The target is a PadR N-terminal domain-containing transcription regulator from Actinomycetes, and the sequence used may be just one domain of the protein. The site combines a largely hydrophobic helical patch with strands carrying both charged and nonpolar side chains.

Target sequence: MSERSMQEPTFLILTALAAAPQHGYGVISDVREISGGRVRLRAGTLYAALDRLQAEGLIATDREEIVEGRVRRYYRLTDEGGTRLAAEAERLRRHAEAAATRLRARLAGGAVFLQIPFRPSGARRLPGFSAGGAA

Starting nanobody (VHH): QWQLVESGGGLVQAGGSLRLSCTASGFTVSTRRMAWYRQTAGNEREWVAFIDRKGRTNYAKSVKGRFTISRDNAKNTVYLQMNSLKPEDTAVYYCATFERDGLDYKVSHWGQGTPVTVSS

Modelled complex:
């Protein structure tokens, strides 16, 4: 595969547009909220990303209107953008589930729970996150 | 240098119609966001109508259904068709174009204005 998966800021921008059209400052706010404060887009960075996404056909201008003396552009997700977002969301879900499953197995020693008394014999150290099945 | 020149203003009876023109020089109207504003004595300019680069339009509530903004790219001109005029539409009408300012756009150039008087 010559092209990697969608970058996180792009995923978050498309997610911010999934439910309804938004203006750019609303996208900045929503991306910050969705990411728990971790992704904070500056206006110039977002403007460049929106231009690229529009050129790629993943978003389009929904409308422009005057708000408080300024022209405000609203963007919407296109059908292709929605398809790409859904595919990426499913990919991320699968990766997150795989990681979570292996982390649970690591904490439990990778073994089924036996008839152990109330105090399990302490799991001291788990192997790395790809522990080769506690074998 | 960029200029916007409005014309077509004048005196008209209530219920009448008038078409304003705004001819641009120095730039092409089809590549720009264009708007009409109006100003009454003692007040700030208020937005009236807007047309974006793709020809989509938007209107202030006070004029929606009565006014129509359009453009003629061959004449490099933006129009404001004003129908069912009321005395409250009396104002100086200004054409405007915009430039980017962050994620929004602000007025970069104004025309000189064309006065419209609607008499009862």
């Amino acid at each position: 595969m010559s092209e990697r998966s969608m970058q996180e800021p792009t995923f978050l921008i498309l997610t911010a547009l999934a439910a309804a059209p938004q203006h750019g400052y609303g996208v900045i706010s929503d991306v910050r909220e969705i990411s728990g404060g971790r992704v904070r887009l500056r206006a110039g960075t977002l403007y460049a990303a929106l231009d690229r996404l529009q050129a790629e056909g993943l978003i389009a201008t929904d409308r422009e209107e005057i708000v408080e003396g300024r022209v405000r552009r609203y963007y919407r997700l296109t059908d292709e953008g929605g398809t790409r977002l859904a595919a990426e969301a499913e990919r991320l879900r699968r990766h997150a589930e795989a990681a979570a499953t292996r982390l649970r197995a690591r904490l439990a020693g990778g073994a089924v729970f036996l008839q152990i008394p109330f105090r399990p014999s302490g799991a001291r150290r788990l192997p790395g996150f790809s522990a080769g099945g506690a074998a | 240098q960029w200029q916007l020149v409005e014309s077509g203003g004048g005196l008209v009876q209530a219920g009448g119609s008038l078409r304003l023109s705004c001819t641009a020089s120095g730039f092409t109207v089809s590549t720009r966001r264009m708007a009409w504003y109006r100003q009454t004595a003692g007040n700030e300019r208020e937005w009236v109508a807007f047309i974006d680069r793709k020809g989509r339009t938007n209107y202030a509530k006070s004029v929606k259904g009565r006014f129509t903004i359009s453009r003629d790219n061959a004449k490099n001109t933006v129009y404001l068709q004003m129908n069912s005029l009321k005395p409250e539409d009396t104002a100086v009408y200004y054409c405007a174009t915009f430039e980017r300012d962050g994620l929004d756009y602000k007025v970069s150039h104004w025309g000189q204005g064309t006065p419209v008087t609607v008499s009862s």

Numbering is sequential along each chain, without an antibody scheme. On the target, the helices supply Gly24, Tyr25, Ile28, Ala43, Leu46 and Tyr47, the strands supply Glu64, Ile66, Arg70, Val71, Arg72 and Arg73, and Gly69 lies in a loop. The nanobody's CDR2 faces the strands, while CDR3 reaches both strands and helices.

All structures and binding effects here are computational estimates, which only experiments could confirm. Each round mutates the template, meaning the best nanobody so far, and is compared against it.

Round 1 makes p.Phe50Tyr in CDR2, and predicted affinity increases. The phenylalanine rests against target Glu64 and Val71. Tyrosine keeps those contacts, reaches target Ile66 and hydrogen bonds to Glu64. A hydroxyl beside a carboxylate probably explains the gain, which comes even though binder Asp104 loses its packing against target Tyr25. This design becomes the template.

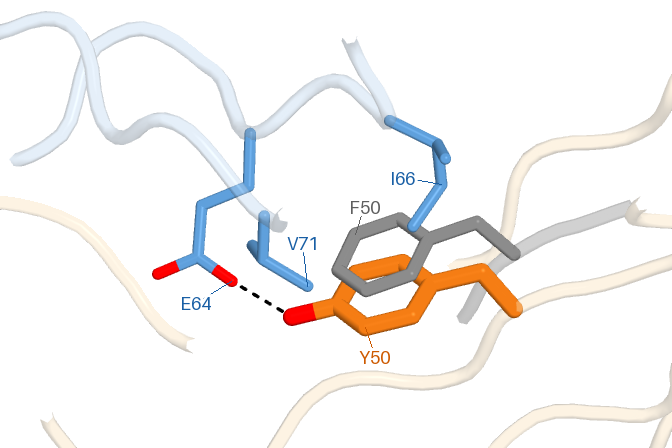
The p.Phe50Tyr mutation, with the old side chain in gray, the new one in orange, and target Glu64, Ile66 and Val71 in blue. Here and below, any dashes link polar atoms that lie close in one sampled model; only those that persist from model to model count as bonds in the text.

Round 2 combines p.Phe98Val and p.Asp104Tyr in CDR3, and is strongly disfavored by the calculation. In the template, Phe98 lies against target Val71, and Asp104 forms salt bridges with target Arg70 and Arg72. The mutant cannot be placed reliably, so its contacts are unknown. Either the smaller hydrophobic side chain or the missing charge could be responsible, and neither mutation is kept.

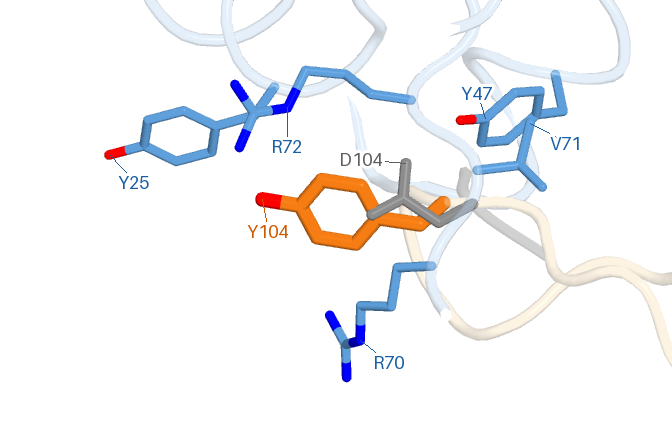
The p.Asp104Tyr mutation with target Tyr25, Tyr47, Arg70, Val71 and Arg72.

Round 3 pairs p.Tyr50Phe with p.Asp52Thr in CDR2, and predicted affinity is about the same. The reversion gives up the hydrogen bond to target Glu64 and the contact with Ile66. Meanwhile, threonine replaces a negative charge near Glu64 with a packing contact, and binder Asp104 regains target Tyr25. These effects may cancel, and the template stands.

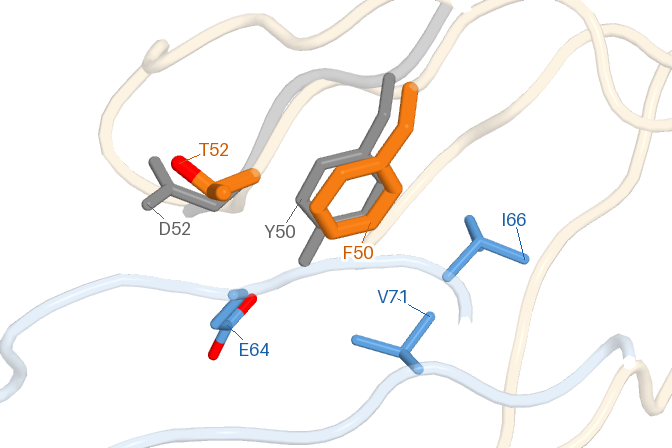
The p.Tyr50Phe and p.Asp52Thr mutations beside target Glu64, Ile66 and Val71.

Round 4 tries p.Phe98Met alone, and predicted affinity is much lower. Methionine is hydrophobic, but it is flexible and lacks the flat ring that meets target Val71. No dependable complex emerges, so a need for that ring, whether for contact or for supporting CDR3, is an inference. The template keeps Phe98.

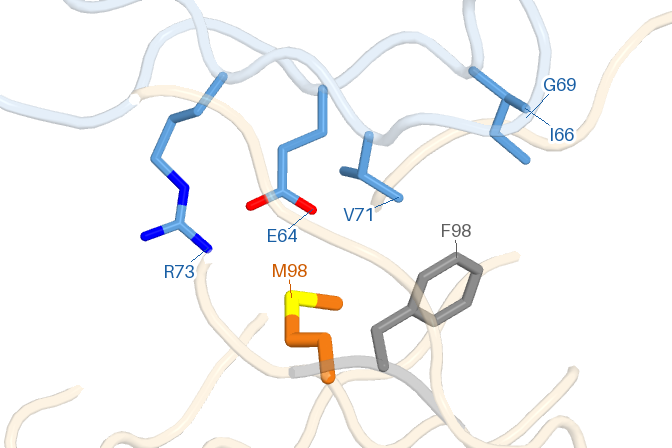
The p.Phe98Met mutation with target Glu64, Ile66, Gly69, Val71 and Arg73.

Round 5 introduces p.Phe98Lys and p.Arg100Phe in CDR3, and predicted affinity decreases sharply. One puts a charge where a ring meets target Val71, and the other replaces the arginine lying against target Tyr47. Again the binding arrangement is too uncertain to interpret. The two effects cannot be separated, and both mutations are dropped.

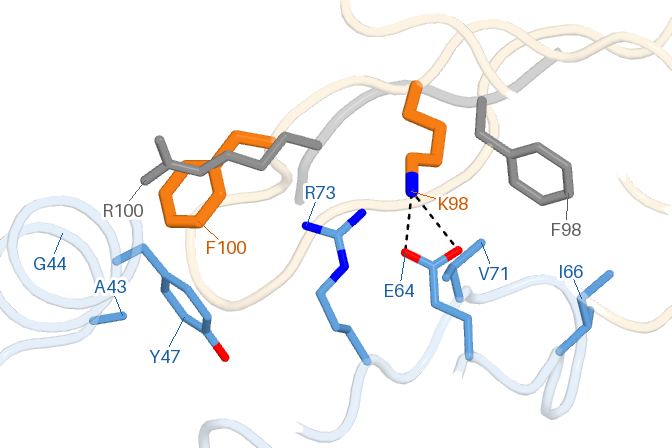
The p.Phe98Lys and p.Arg100Phe mutations with target residues including Tyr47, Ile66 and Val71.

Round 6 makes p.Arg53Ser in CDR2 and p.Asp101Glu in CDR3, a pair heavily disfavored by the calculation. Serine removes a positive charge near target Arg73 and makes no lasting contact. Binder Asp101 holds target Arg70 through a salt bridge, packing and a backbone hydrogen bond, whereas glutamate retains only the salt bridge. Its extra length may spoil a close fit, although the serine could also contribute. The template is unchanged.

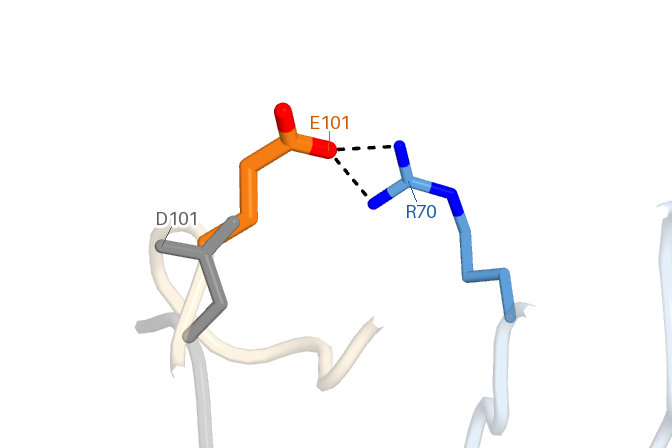
The p.Asp101Glu mutation next to target Arg70.

Round 7 tests p.Asn58Tyr in CDR2, with essentially no change in predicted affinity. Asparagine only grazes target Glu64, while tyrosine packs against it, and binder Arg53 is no longer close to target Arg73. These apparently helpful shifts bring no clear benefit, so Asn58 stays in the template.

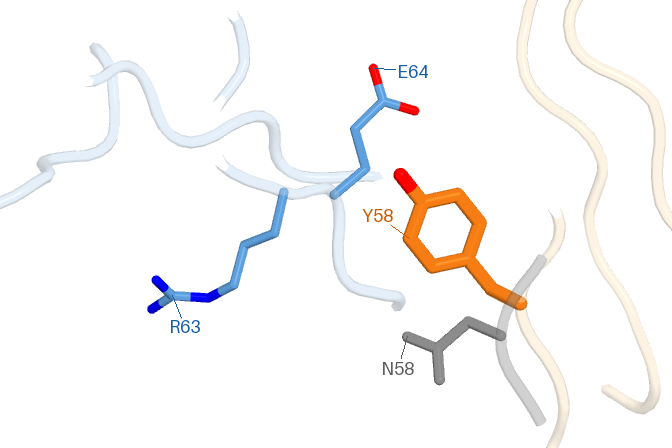
The p.Asn58Tyr mutation beside target Arg63 and Glu64.

Round 8 brings p.Leu103Phe to CDR3, and predicted affinity is lower. Leucine nestles among target Gly24, Tyr25, Ile28, Ala43, Leu46 and Tyr47, with a backbone hydrogen bond to Tyr25. Phenylalanine touches all of these plus target His23, which also gains a hydrogen bond from binder Asp104. However, the backbone bond disappears, as does the hydrogen bond from binder Tyr105 to target Tyr47. The bulkier ring seems to shift the loop, and leucine is retained.

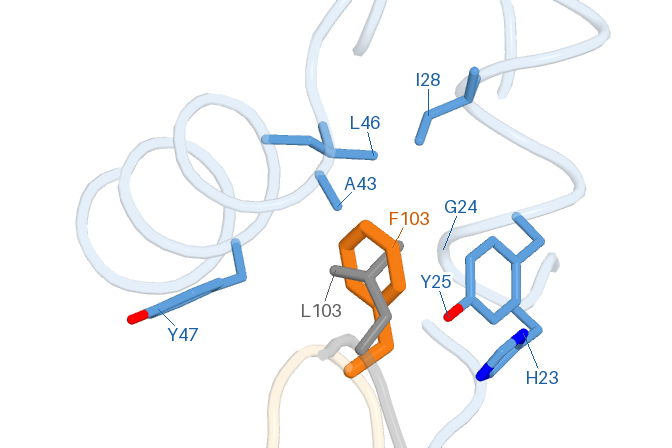
The p.Leu103Phe mutation among target His23, Gly24, Tyr25, Ile28, Ala43, Leu46 and Tyr47.

Round 9 combines p.Arg56His in CDR2 with p.Asp104Glu in CDR3, and is favored by the calculation. The template's Arg56 only brushes target Thr61, and histidine finds no stable partner. Glutamate preserves the salt bridges to target Arg70 and Arg72 while its packing moves from those arginines to Tyr25. Elsewhere, binder Asn58 gains a hydrogen bond to the backbone of target Glu64, and binder Asp101 loses its backbone bond to Arg70. The longer acid may fit better, but neither mutation is tested alone. Both enter the template.

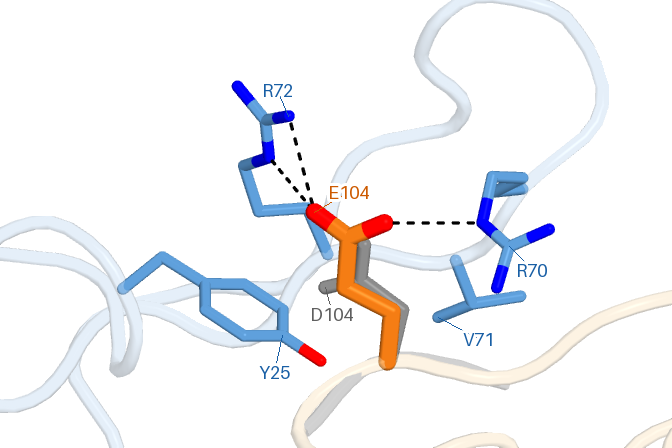
The p.Asp104Glu mutation with target Tyr25, Arg70, Val71 and Arg72.

Round 10 introduces p.Asp52Asn in CDR2 and p.Lys106Ala in CDR3, and predicted affinity is higher. Asparagine removes the negative charge near target Glu64, and alanine removes a positive one near target Arg70. Each new residue makes only glancing contact, so relief of repulsion is a plausible explanation. Binder framework residue Tyr37 also gains a hydrogen bond to the backbone of target Gly69, and binder Asp101 recovers its backbone bond to Arg70. Both mutations are carried forward.

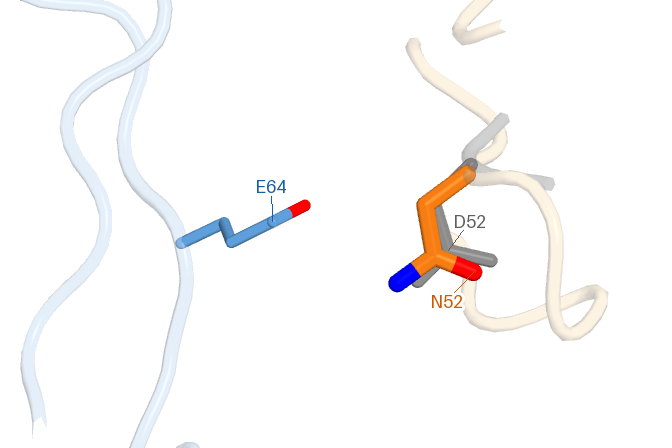
The p.Asp52Asn mutation next to target Glu64.

Round 11 tries p.Tyr105Val in CDR3, and predicted affinity decreases steeply. Valine preserves the packing and backbone pairing with target Val71 but cannot hydrogen bond to target Tyr47. Binder Tyr37 also loses its bond to target Gly69. New contacts, from binder Ala106 to target Arg70 and between the backbones of binder Val107 and target Gly69, do not compensate. Tyrosine stays, its value probably lying in linking the strand and helical parts of the site.

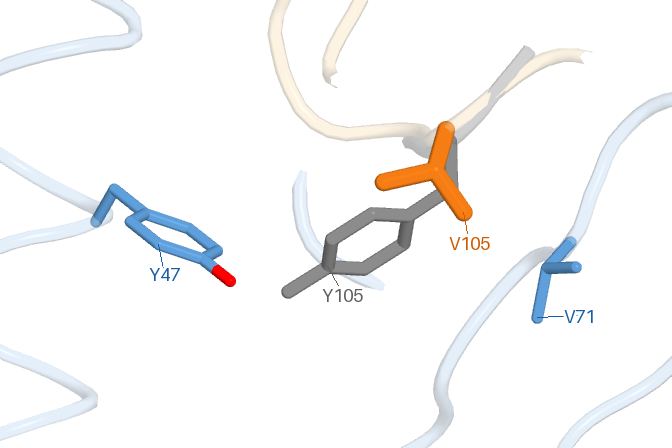
The p.Tyr105Val mutation with target Tyr47 and Val71.

Round 12 makes p.Arg100Asn and p.Gly102Thr in CDR3, and predicted affinity is far lower. Asparagine loses the arginine's packing against target Tyr47, while threonine, like the glycine before it, only skims the surface. Binder Asp101 now contacts Tyr47 and gives up all its interactions with target Arg70. This suggests a rearranged loop, which either the shorter side chain or the loss of glycine's flexibility could cause. Neither is kept.

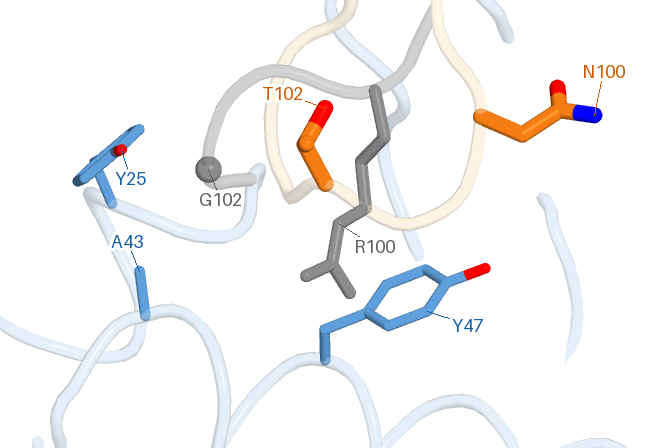
The p.Arg100Asn and p.Gly102Thr mutations near target Tyr25, Ala43 and Tyr47.

Round 13 tests p.Glu104Leu, which is strongly disfavored by the calculation. Leucine lies against target Tyr25, Arg70 and Arg72 but cannot form glutamate's salt bridges. Binder Asp101 also loses its packing and backbone bond with Arg70, though binder Ala106 gains contact there. Hydrophobic contact appears to be a poor substitute for charge beside these arginines, and the template keeps glutamate.

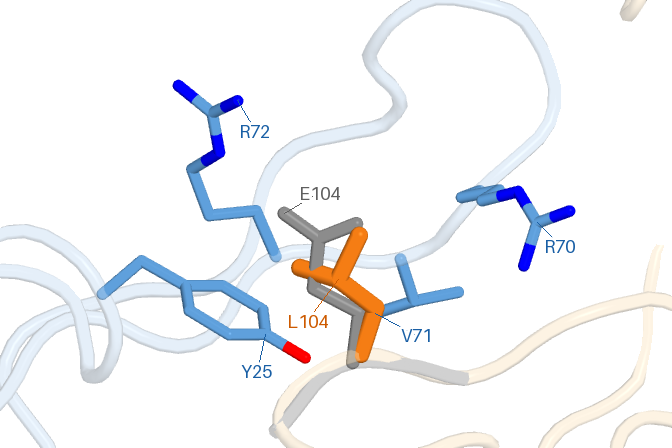
The p.Glu104Leu mutation beside target Tyr25, Arg70, Val71 and Arg72.

Round 14 pairs p.Lys54Asp in CDR2 with p.Glu104Asp, and predicted affinity decreases. Binder position 54 has no persistent target contact with either side chain. Aspartate at 104 keeps both salt bridges but packs against target Arg72 instead of Tyr25. That fits the preference for glutamate suggested by round 9, although the charge reversal at 54 may matter too. Both are discarded.

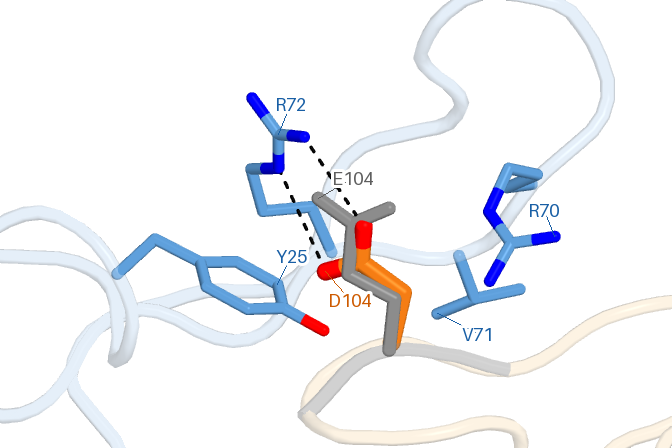
The p.Glu104Asp mutation near target Tyr25, Arg70, Val71 and Arg72.

Round 15 combines p.Arg53Ile and p.Asn58Tyr in CDR2, leaving predicted affinity roughly level. Neither residue at binder position 53 engages the target steadily. Tyrosine trades the asparagine's hydrogen bond to the backbone of target Glu64 for packing against that residue, apparently an even exchange. The template stays as it is.

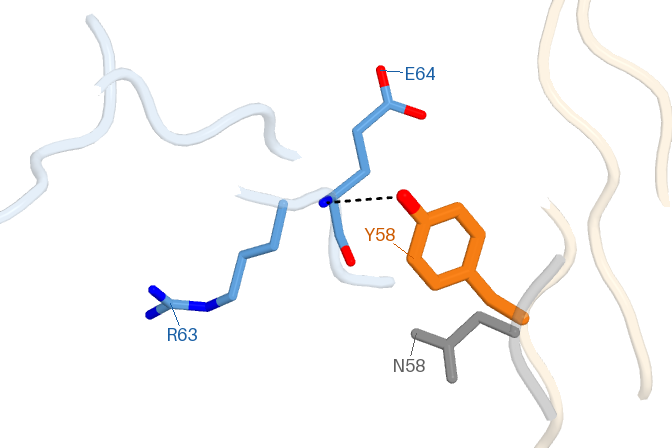
The p.Asn58Tyr mutation with target Arg63 and Glu64.

Round 16 makes p.Tyr50Phe and p.Arg100Ser, and predicted affinity is much lower. Phenylalanine keeps the packing but loses the hydrogen bond to target Glu64, and serine loses contact with target Tyr47. Binder Tyr105 no longer bonds to Tyr47, and binder Asp101 loses its packing and backbone bond with target Arg70, although binder Phe98 picks up target Ile66. As in round 12, replacing Arg100 may unsettle CDR3, but its effect is not isolated. Neither mutation is adopted.

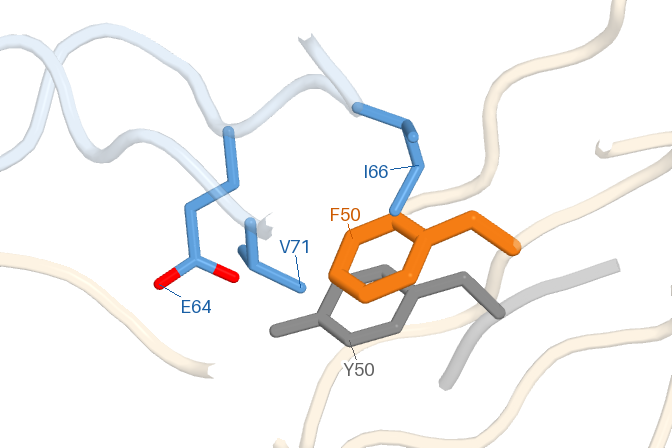
The p.Tyr50Phe mutation beside target Glu64, Ile66 and Val71.

The best design overall is the template from round 10, carrying p.Phe50Tyr, p.Asp52Asn, p.Arg56His, p.Asp104Glu and p.Lys106Ala. Its predicted affinity is much higher than that of the starting nanobody, and its interface is modelled with moderate confidence.

Final sequence: QWQLVESGGGLVQAGGSLRLSCTASGFTVSTRRMAWYRQTAGNEREWVAYINRKGHTNYAKSVKGRFTISRDNAKNTVYLQMNSLKPEDTAVYYCATFERDGLEYAVSHWGQGTPVTVSS

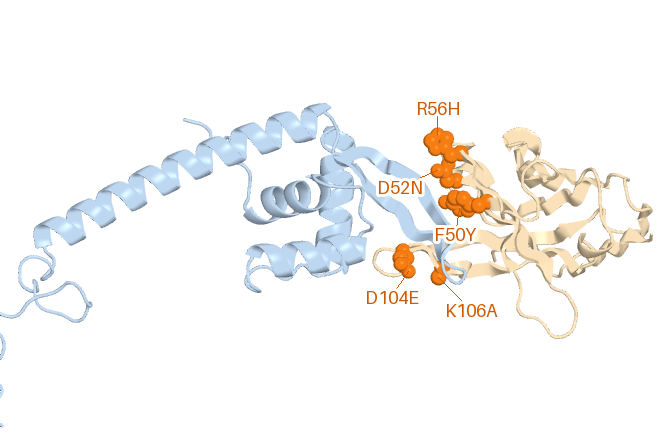
The whole final complex, with the target in pale blue, the nanobody in pale orange, and side chains that differ from the start as orange spheres.

For this target, the predictions favor a CDR3 that spans the helices and strands. That means leucine at binder position 103 in the hydrophobic patch, phenylalanine at 98 against target Val71, and tyrosine at 105 linking target Val71 and Tyr47. Target Arg70 and Arg72 are best met by acids, apparently aspartate at binder position 101 and glutamate at 104. Binder Arg100 against target Tyr47 also looks worth keeping, though it is only ever changed alongside another residue.

In CDR2, the predictions favor tyrosine at 50, hydrogen bonding to target Glu64, while position 58 accepts asparagine or tyrosine. Neutral residues at binder positions 52 and 106 are favored as a pair, which argues against placing like charges near target Glu64 and Arg70. The other things to avoid are losing the ring at 98, the tyrosine at 105 or the charge at 104, and adding bulk at 103 at the expense of the loop's hydrogen bonds.